Designing a minibinder against a methyltransferase DNA-binding domain protein

The target is an Actinomycetota protein containing a methylated-DNA-[protein]-cysteine S-methyltransferase DNA-binding domain: MAAGTSFGEAIETVVARLPVGTVATYGEVAAEAGRPGAARAVGRVLRTTSRPLPWWRVVTSAGRLVPGLEVEHARRLTAEGVVVVGDHVAGLRTRRVARER

The starting binder has 92 residues: SLDKVYNSFITSFFSEEGVSEEEIKKLKADPNFAFKKLSNNEMLRGLFLHGVKKNPKKAKEMLEAIEKSPEYKENGSEVGKEIIEEVKKALQ

Co-folded model of the target and the binder:
Amino acid sequence: MAAGTSFGEAIETVVARLPVGTVATYGEVAAEAGRPGAARAVGRVLRTTSRPLPWWRVVTSAGRLVPGLEVEHARRLTAEGVVVVGDHVAGLRTRRVARER
Amino acid sequence: SLDKVYNSFITSFFSEEGVSEEEIKKLKADPNFAFKKLSNNEMLRGLFLHGVKKNPKKAKEMLEAIEKSPEYKENGSEVGKEIIEEVKKALQ
Repeated sequence: MAAGTSFGEAIETVVARLPVGTVATYGEVAAEAGRPGAARAVGRVLRTTSRPLPWWRVVTSAGRLVPGLEVEHARRLTAEGVVVVGDHVAGLRTRRVARER
Repeated sequence: SLDKVYNSFITSFFSEEGVSEEEIKKLKADPNFAFKKLSNNEMLRGLFLHGVKKNPKKAKEMLEAIEKSPEYKENGSEVGKEIIEEVKKALQ
């Protein structure tokens, strides 16, 4: 616990640190939180957290927005300068992963 | 008190969204607690309304149970009224 933050708390910390105007995939958040391959757990944490996290900065690997929330999700991202086309963040499939930074 | 339809809807939705069994007990006992939880999490609120649209008959029965309940009638909040309005719009 204190020596090891729970995976859920680690996810919240990773998401809370996402800068304005950036996006990460659910898989990237899971890997940064210590469990590569646990992308679905990221979604569950974002839906159950009581913290006011920037949930809109997390998208699928294809850049897809949250089903059922596309308008609000796009509004939040567009306000931060992220290009959204239809239901997804533009250009995400060609985005290089900046893990070394 | 709240009926079986409300309890079933609450259990089904929040369990699938990963809410703990202990919190589900609170949600079942008091719709105002459910409204507060939905107001505190924008994703959850939006997914709830999406679920209402996918099962409008069950959602309508849930809404009727809430509006009849003493817990809501006596202790209803402005947040609860706003969410009920959103559910009603989703059911149109």

The target site includes a stretch from Arg44 to Arg51, the aromatic Trp55 and Trp56, a loop from Val66 to Leu69, and the charged helix residues Glu72 and Arg76. Structures and binding changes alike come from a model's assessment of each interface, not from measurement. Every substitution is in the binder, and each candidate is compared with the baseline, the best design so far.

1. What does Asn41Glu + Leu47Gln do, when the loop asparagine hydrogen-bonds to the backbone of target Leu46, Arg47 and Thr49, and the helix 4 leucine rests against target Arg47? Predicted affinity decreases sharply. The binder cannot be placed reliably. Glutamate cannot donate hydrogen bonds as asparagine does, a plausible cause, though either substitution could be responsible.

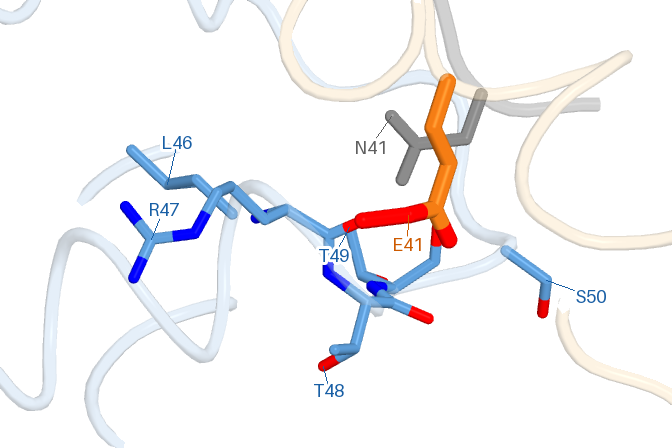
Asn41Glu beside target Leu46 to Ser50, with the old side chain gray, the new one orange and target residues blue. Each close-up shows one of several predicted models, with close polar atoms joined by dashes; the discussion ignores those that don't recur across predictions.

2. How does Leu44Gly + Gly76Pro fare, given that Leu44 in helix 4 only grazes target Arg47 and loop residue Gly76 has no lasting target contact? The pair is predicted to be helpful and becomes the baseline. Neither position gains contacts, but binder Ser12 and Phe13 now engage target Arg47, while binder Glu17 loses its salt bridge to that arginine and binder Glu42 its hydrogen bond to target Trp55. Altered backbone flexibility may let the binder settle differently.

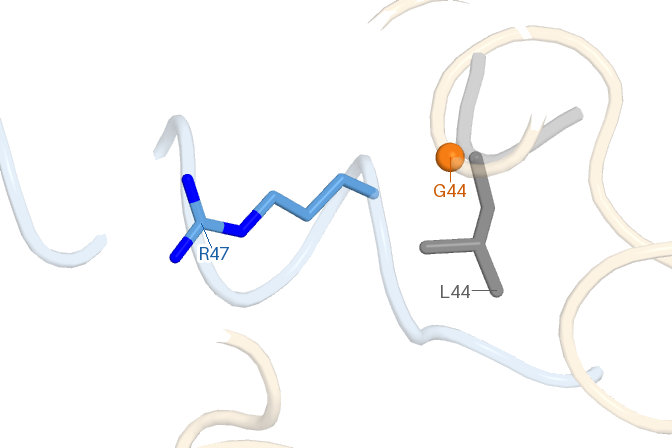
Leu44Gly near target Arg47.

3. Binder Glu17, in helix 1, now lies against target Phe7 and Ala41, so what follows from Glu17Ile? Predicted affinity increases, and the substitution is carried forward. The binder shifts: Ile17 touches target Arg47 and Thr48 and makes a backbone hydrogen bond to Arg47, binder Leu47 reaches target Leu69, and binder Ser12 and Phe13 let go. Isoleucine probably suits the nonpolar portions of arginine and threonine.

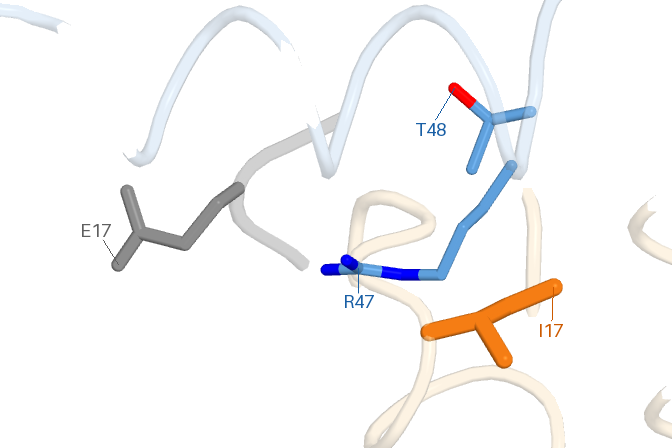
Glu17Ile with target Arg47 and Thr48, the old binder overlaid on the new pose.

4. What about Val19Ile + Leu47Gln, where the loop valine touches target Thr48 and the leucine touches target Arg47 and Leu69? This candidate is predicted to be very harmful. Ile19 keeps its partner, but Gln47 moves to target Val66, and binder Ile17 disengages as binder Phe13 and Phe14 move in. Polar glutamine may be a poor match for the leucine's nonpolar contacts, although its effect is not isolated.

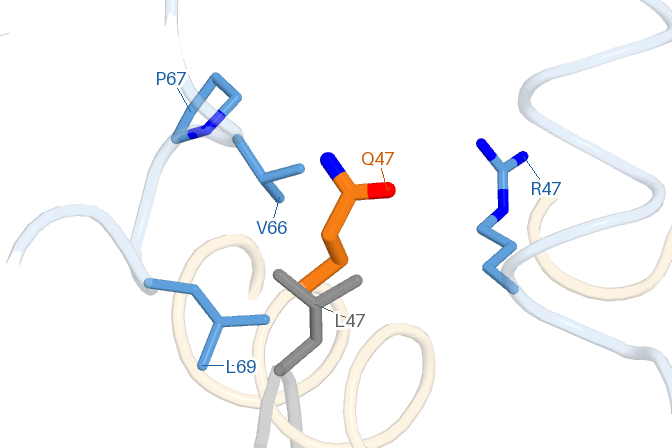
Leu47Gln among target Arg47, Val66, Pro67 and Leu69.

5. How does the site respond to Gly18Asp + Leu47Phe, which changes that same leucine and a loop glycine skimming target Arg44 and Thr48? Predicted affinity decreases greatly. In a shifted pose, Asp18 meets target Val45, Phe47 keeps target Arg47 but not Leu69, and binder Ile17 loses its hold. The bulky ring, the less flexible loop or both may displace the binder.

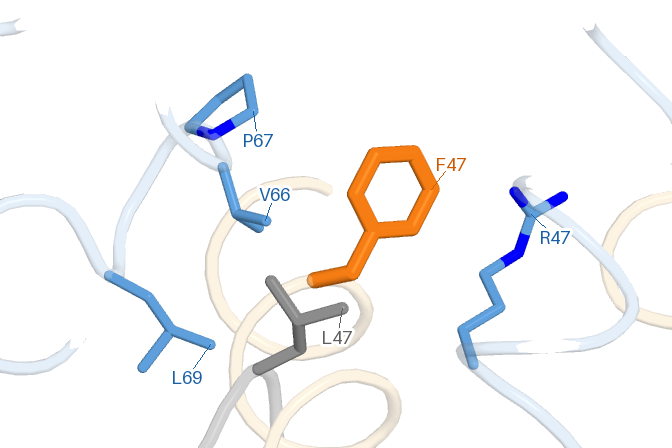
Leu47Phe among target Arg47, Val66, Pro67 and Leu69.

6. Binder Gly46, in helix 4, just brushes target Leu69, so what does Gly46Ser bring? It is predicted to be harmful. Ser46 makes fuller contact with that leucine, but perhaps at the cost of pressing a polar hydroxyl against a greasy side chain.

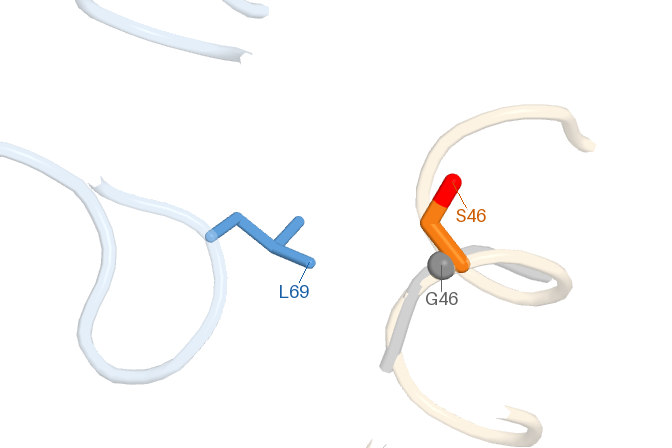
Gly46Ser next to target Leu69.

7. What happens with Ile17Asn + His50Asp, when the isoleucine sits against target Arg47 and Thr48 and the helix 4 histidine against target Gly68? A large decrease in predicted affinity follows. Asn17 hydrogen-bonds to target Arg47 but gives up the nonpolar contacts, while Asp50 still meets target Gly68. Lost packing or a carboxylate without a partner could each be costly.

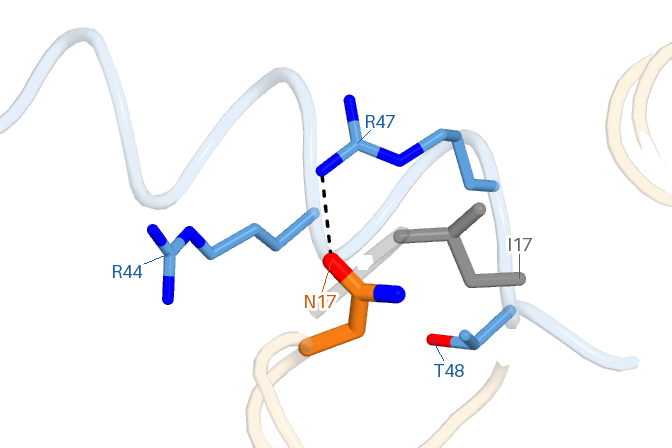
Ile17Asn with target Arg44, Arg47 and Thr48, the old binder overlaid on the new pose.

8. Binder Lys37, in helix 3, hydrogen-bonds to the backbone of target Thr48. In this baseline, binder Glu42 in helix 4 hydrogen-bonds to target Trp55 and forms a salt bridge with target Arg76, close to target Glu72. What comes of Lys37Leu + Glu42Leu? The pair is predicted to be severely harmful. No dependable binding arrangement emerges, plausibly because leucine side chains can supply none of those polar bonds.

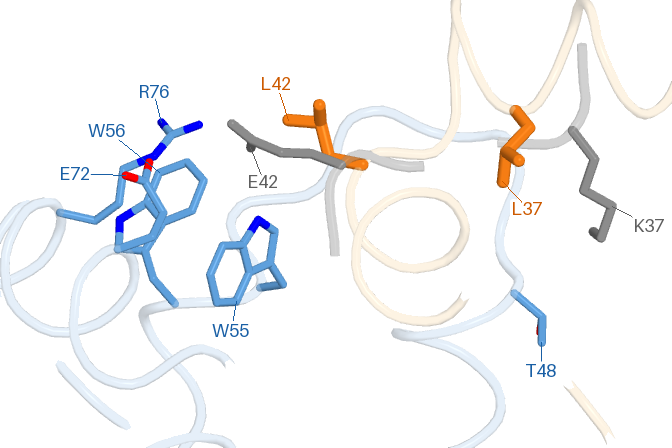
Lys37Leu + Glu42Leu overlaid on the earlier pose, with target Thr48, Trp55, Glu72 and Arg76.

9. What does Leu47Val alone do, where the leucine spans target Arg47 and Leu69? Predicted affinity decreases steeply. Valine retains the arginine contact but loses target Leu69. It is probably too short, and its branching close to the backbone is also less suited to a helix.

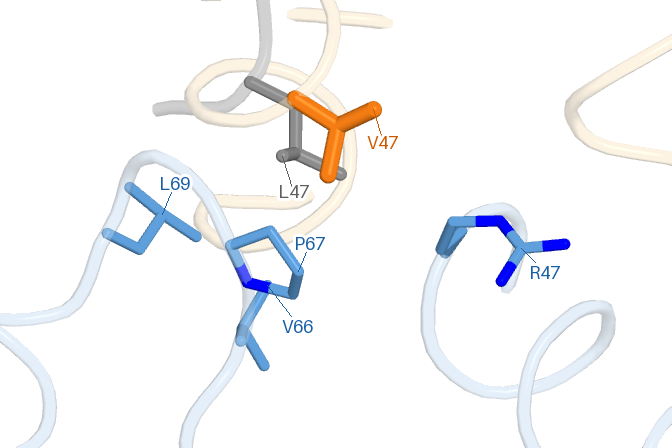
Leu47Val among target Arg47, Val66, Pro67 and Leu69.

10. And Asn40Thr + Leu47Ile, which changes the same leucine along with a helix 3 asparagine lying against target Ser50? This candidate is predicted to be harmful. Thr40 keeps the serine contact, while Ile47 touches target Arg47 but misses Leu69. This suggests that shape matters as well as hydrophobicity, though Thr40 may contribute.

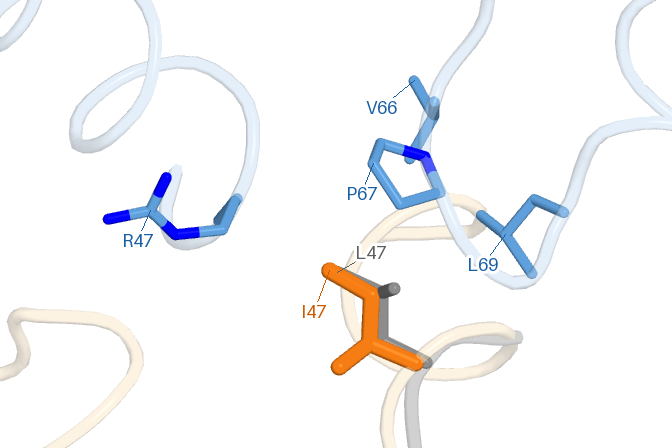
Leu47Ile among target Arg47, Val66, Pro67 and Leu69.

11. How does Glu42Pro fare, replacing the glutamate that bonds to target Trp55 and Arg76? Predicted affinity decreases markedly. Pro42 makes no persistent target contact, so the missing polar bonds are a likely cause, possibly compounded by proline's constraint on the backbone.

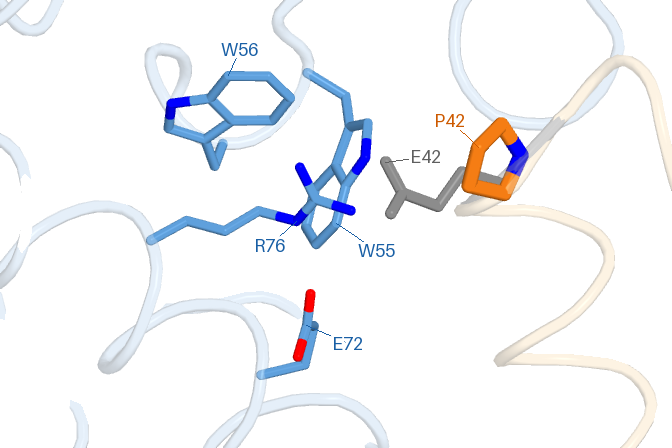
Glu42Pro with target Trp55, Trp56, Glu72 and Arg76.

12. What results from Lys37Phe + Gly44Leu, when the lysine bonds to the backbone of target Thr48 and the glycine lightly meets target Arg47? The combination is predicted to be harmful. Phe37 finds no stable partner, the restored Leu44 remains marginal, and binder Ile17 slips off target Thr48. The lost hydrogen bond may matter, but the two effects cannot be separated.

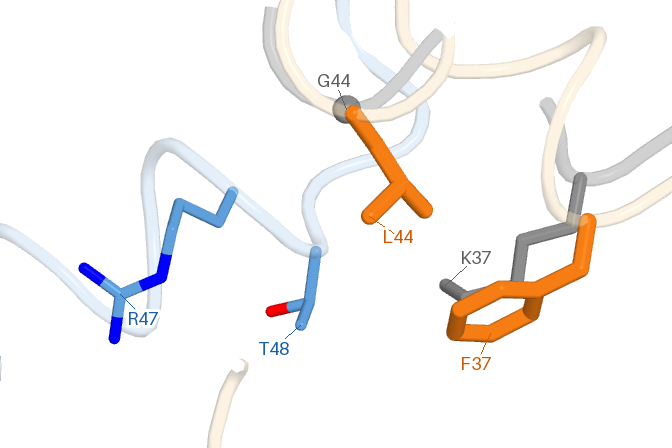
Lys37Phe + Gly44Leu with target Arg47 and Thr48.

13. Binder Glu16, in helix 1, scarcely reaches target Arg47, whereas binder Met43, in helix 4, nestles among target Leu46, Arg47, Trp55 and Val66. What does Glu16Gln + Met43Tyr do? Predicted affinity decreases substantially. Gln16 stays peripheral, and Tyr43 keeps methionine's partners and adds target Leu69. The contacts do not explain the loss, though a rigid ring may fit less comfortably than a flexible chain.

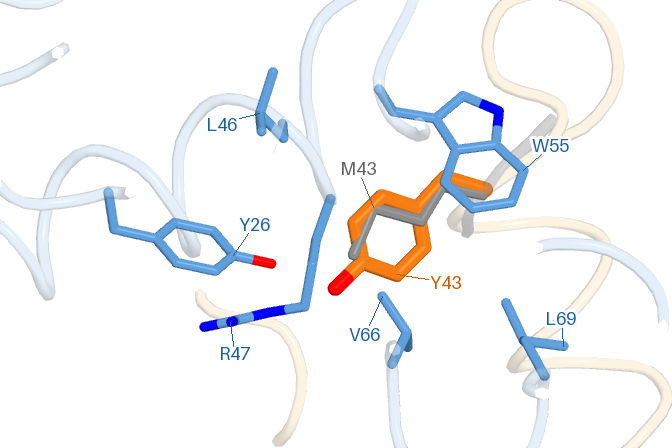
Met43Tyr among target Tyr26, Leu46, Arg47, Trp55, Val66 and Leu69.

14. Since binder Glu42 pairs with target Arg76 but also lies near the like-charged target Glu72, what does Glu42Arg yield? The reversal is predicted to be very harmful. Arg42 forms a salt bridge with target Glu72, but faces the positive target Arg76 and loses the bond to target Trp55. This spot appears to prefer a negatively charged hydrogen-bond acceptor.

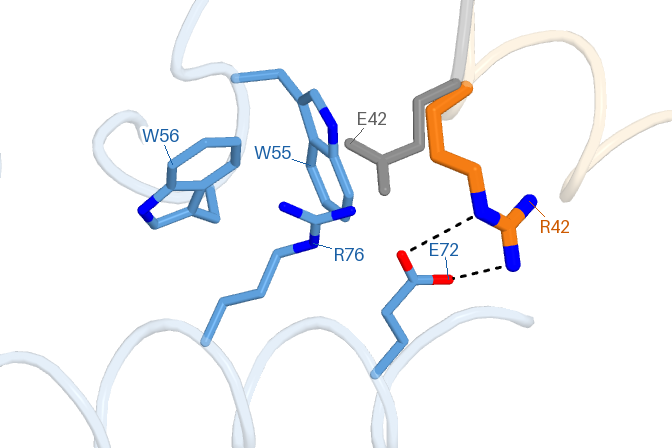
Glu42Arg with target Trp55, Trp56, Glu72 and Arg76.

15. What about Glu16Tyr + Asn40Leu, with the glutamate at the fringe of target Arg47 and the asparagine against target Ser50? Predicted affinity decreases strongly. Both positions keep their contacts, but neighboring binder Asn41 loses its hydrogen bond to the backbone of target Arg47, so the damage may be indirect.

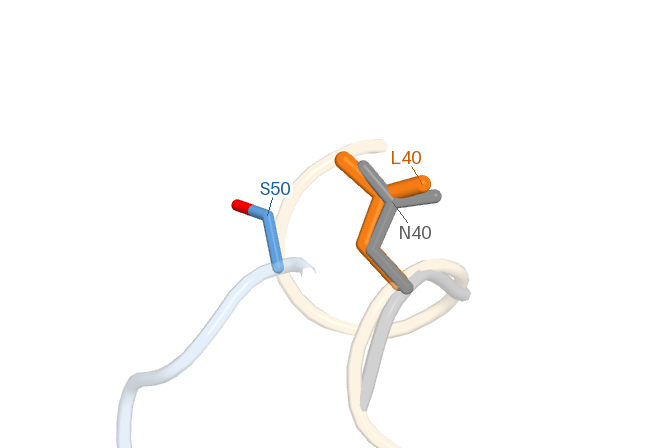
Asn40Leu beside target Ser50.

16. What does Asn41Gly do by itself, where the asparagine bonds to the backbone of target Leu46, Arg47 and Thr49? It is predicted to be highly harmful. The binder's placement becomes uncertain. As with the Asn41Glu candidate, the amide is gone, which suggests that it anchors the complex.

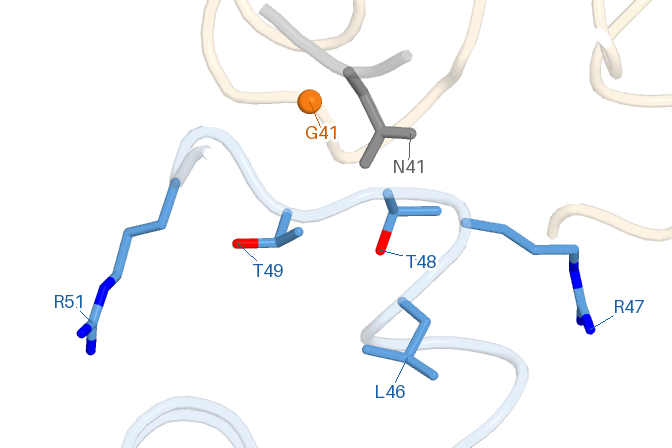
Asn41Gly overlaid on the earlier pose, with target Leu46, Arg47, Thr48, Thr49 and Arg51.

The best design is candidate 3, carrying Glu17Ile + Leu44Gly + Gly76Pro. Its interface is modelled with confidence, and it is predicted to bind far better than the start. Its sequence is: SLDKVYNSFITSFFSEIGVSEEEIKKLKADPNFAFKKLSNNEMGRGLFLHGVKKNPKKAKEMLEAIEKSPEYKENPSEVGKEIIEEVKKALQ

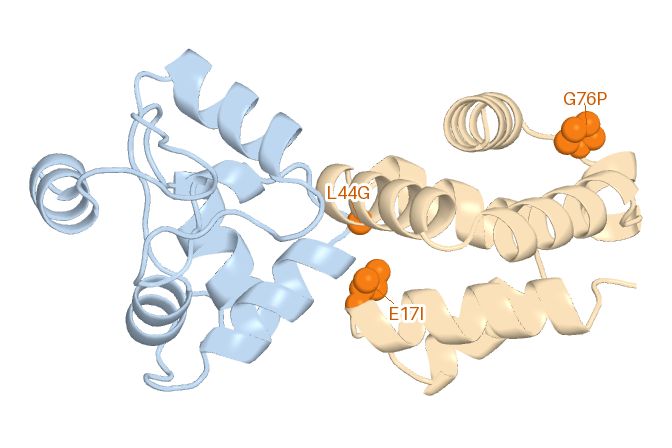
The final complex, with the target pale blue, the binder pale orange and side chains that differ from the start as orange spheres.

The predictions favor an interface built around binder positions 41, 42 and 47: an asparagine that hydrogen-bonds to the target backbone, a glutamate that meets target Trp55 and Arg76, and a leucine that reaches both target Arg47 and Leu69. They also favor nonpolar isoleucine at binder position 17, against target Arg47 and Thr48, and glycine over serine at 46. Support for binder Met43 in its largely hydrophobic surroundings, and for Lys37, Asn40, Gly44, His50 and Pro76, is less direct because it comes only from paired substitutions.

The same predictions argue against removing the amide at binder position 41, removing or reversing the charge at 42, and shortening the leucine at 47. Polar, aromatic or differently branched residues at 47 and a ring at 43 also look risky. At this site, an added contact does not by itself raise predicted affinity.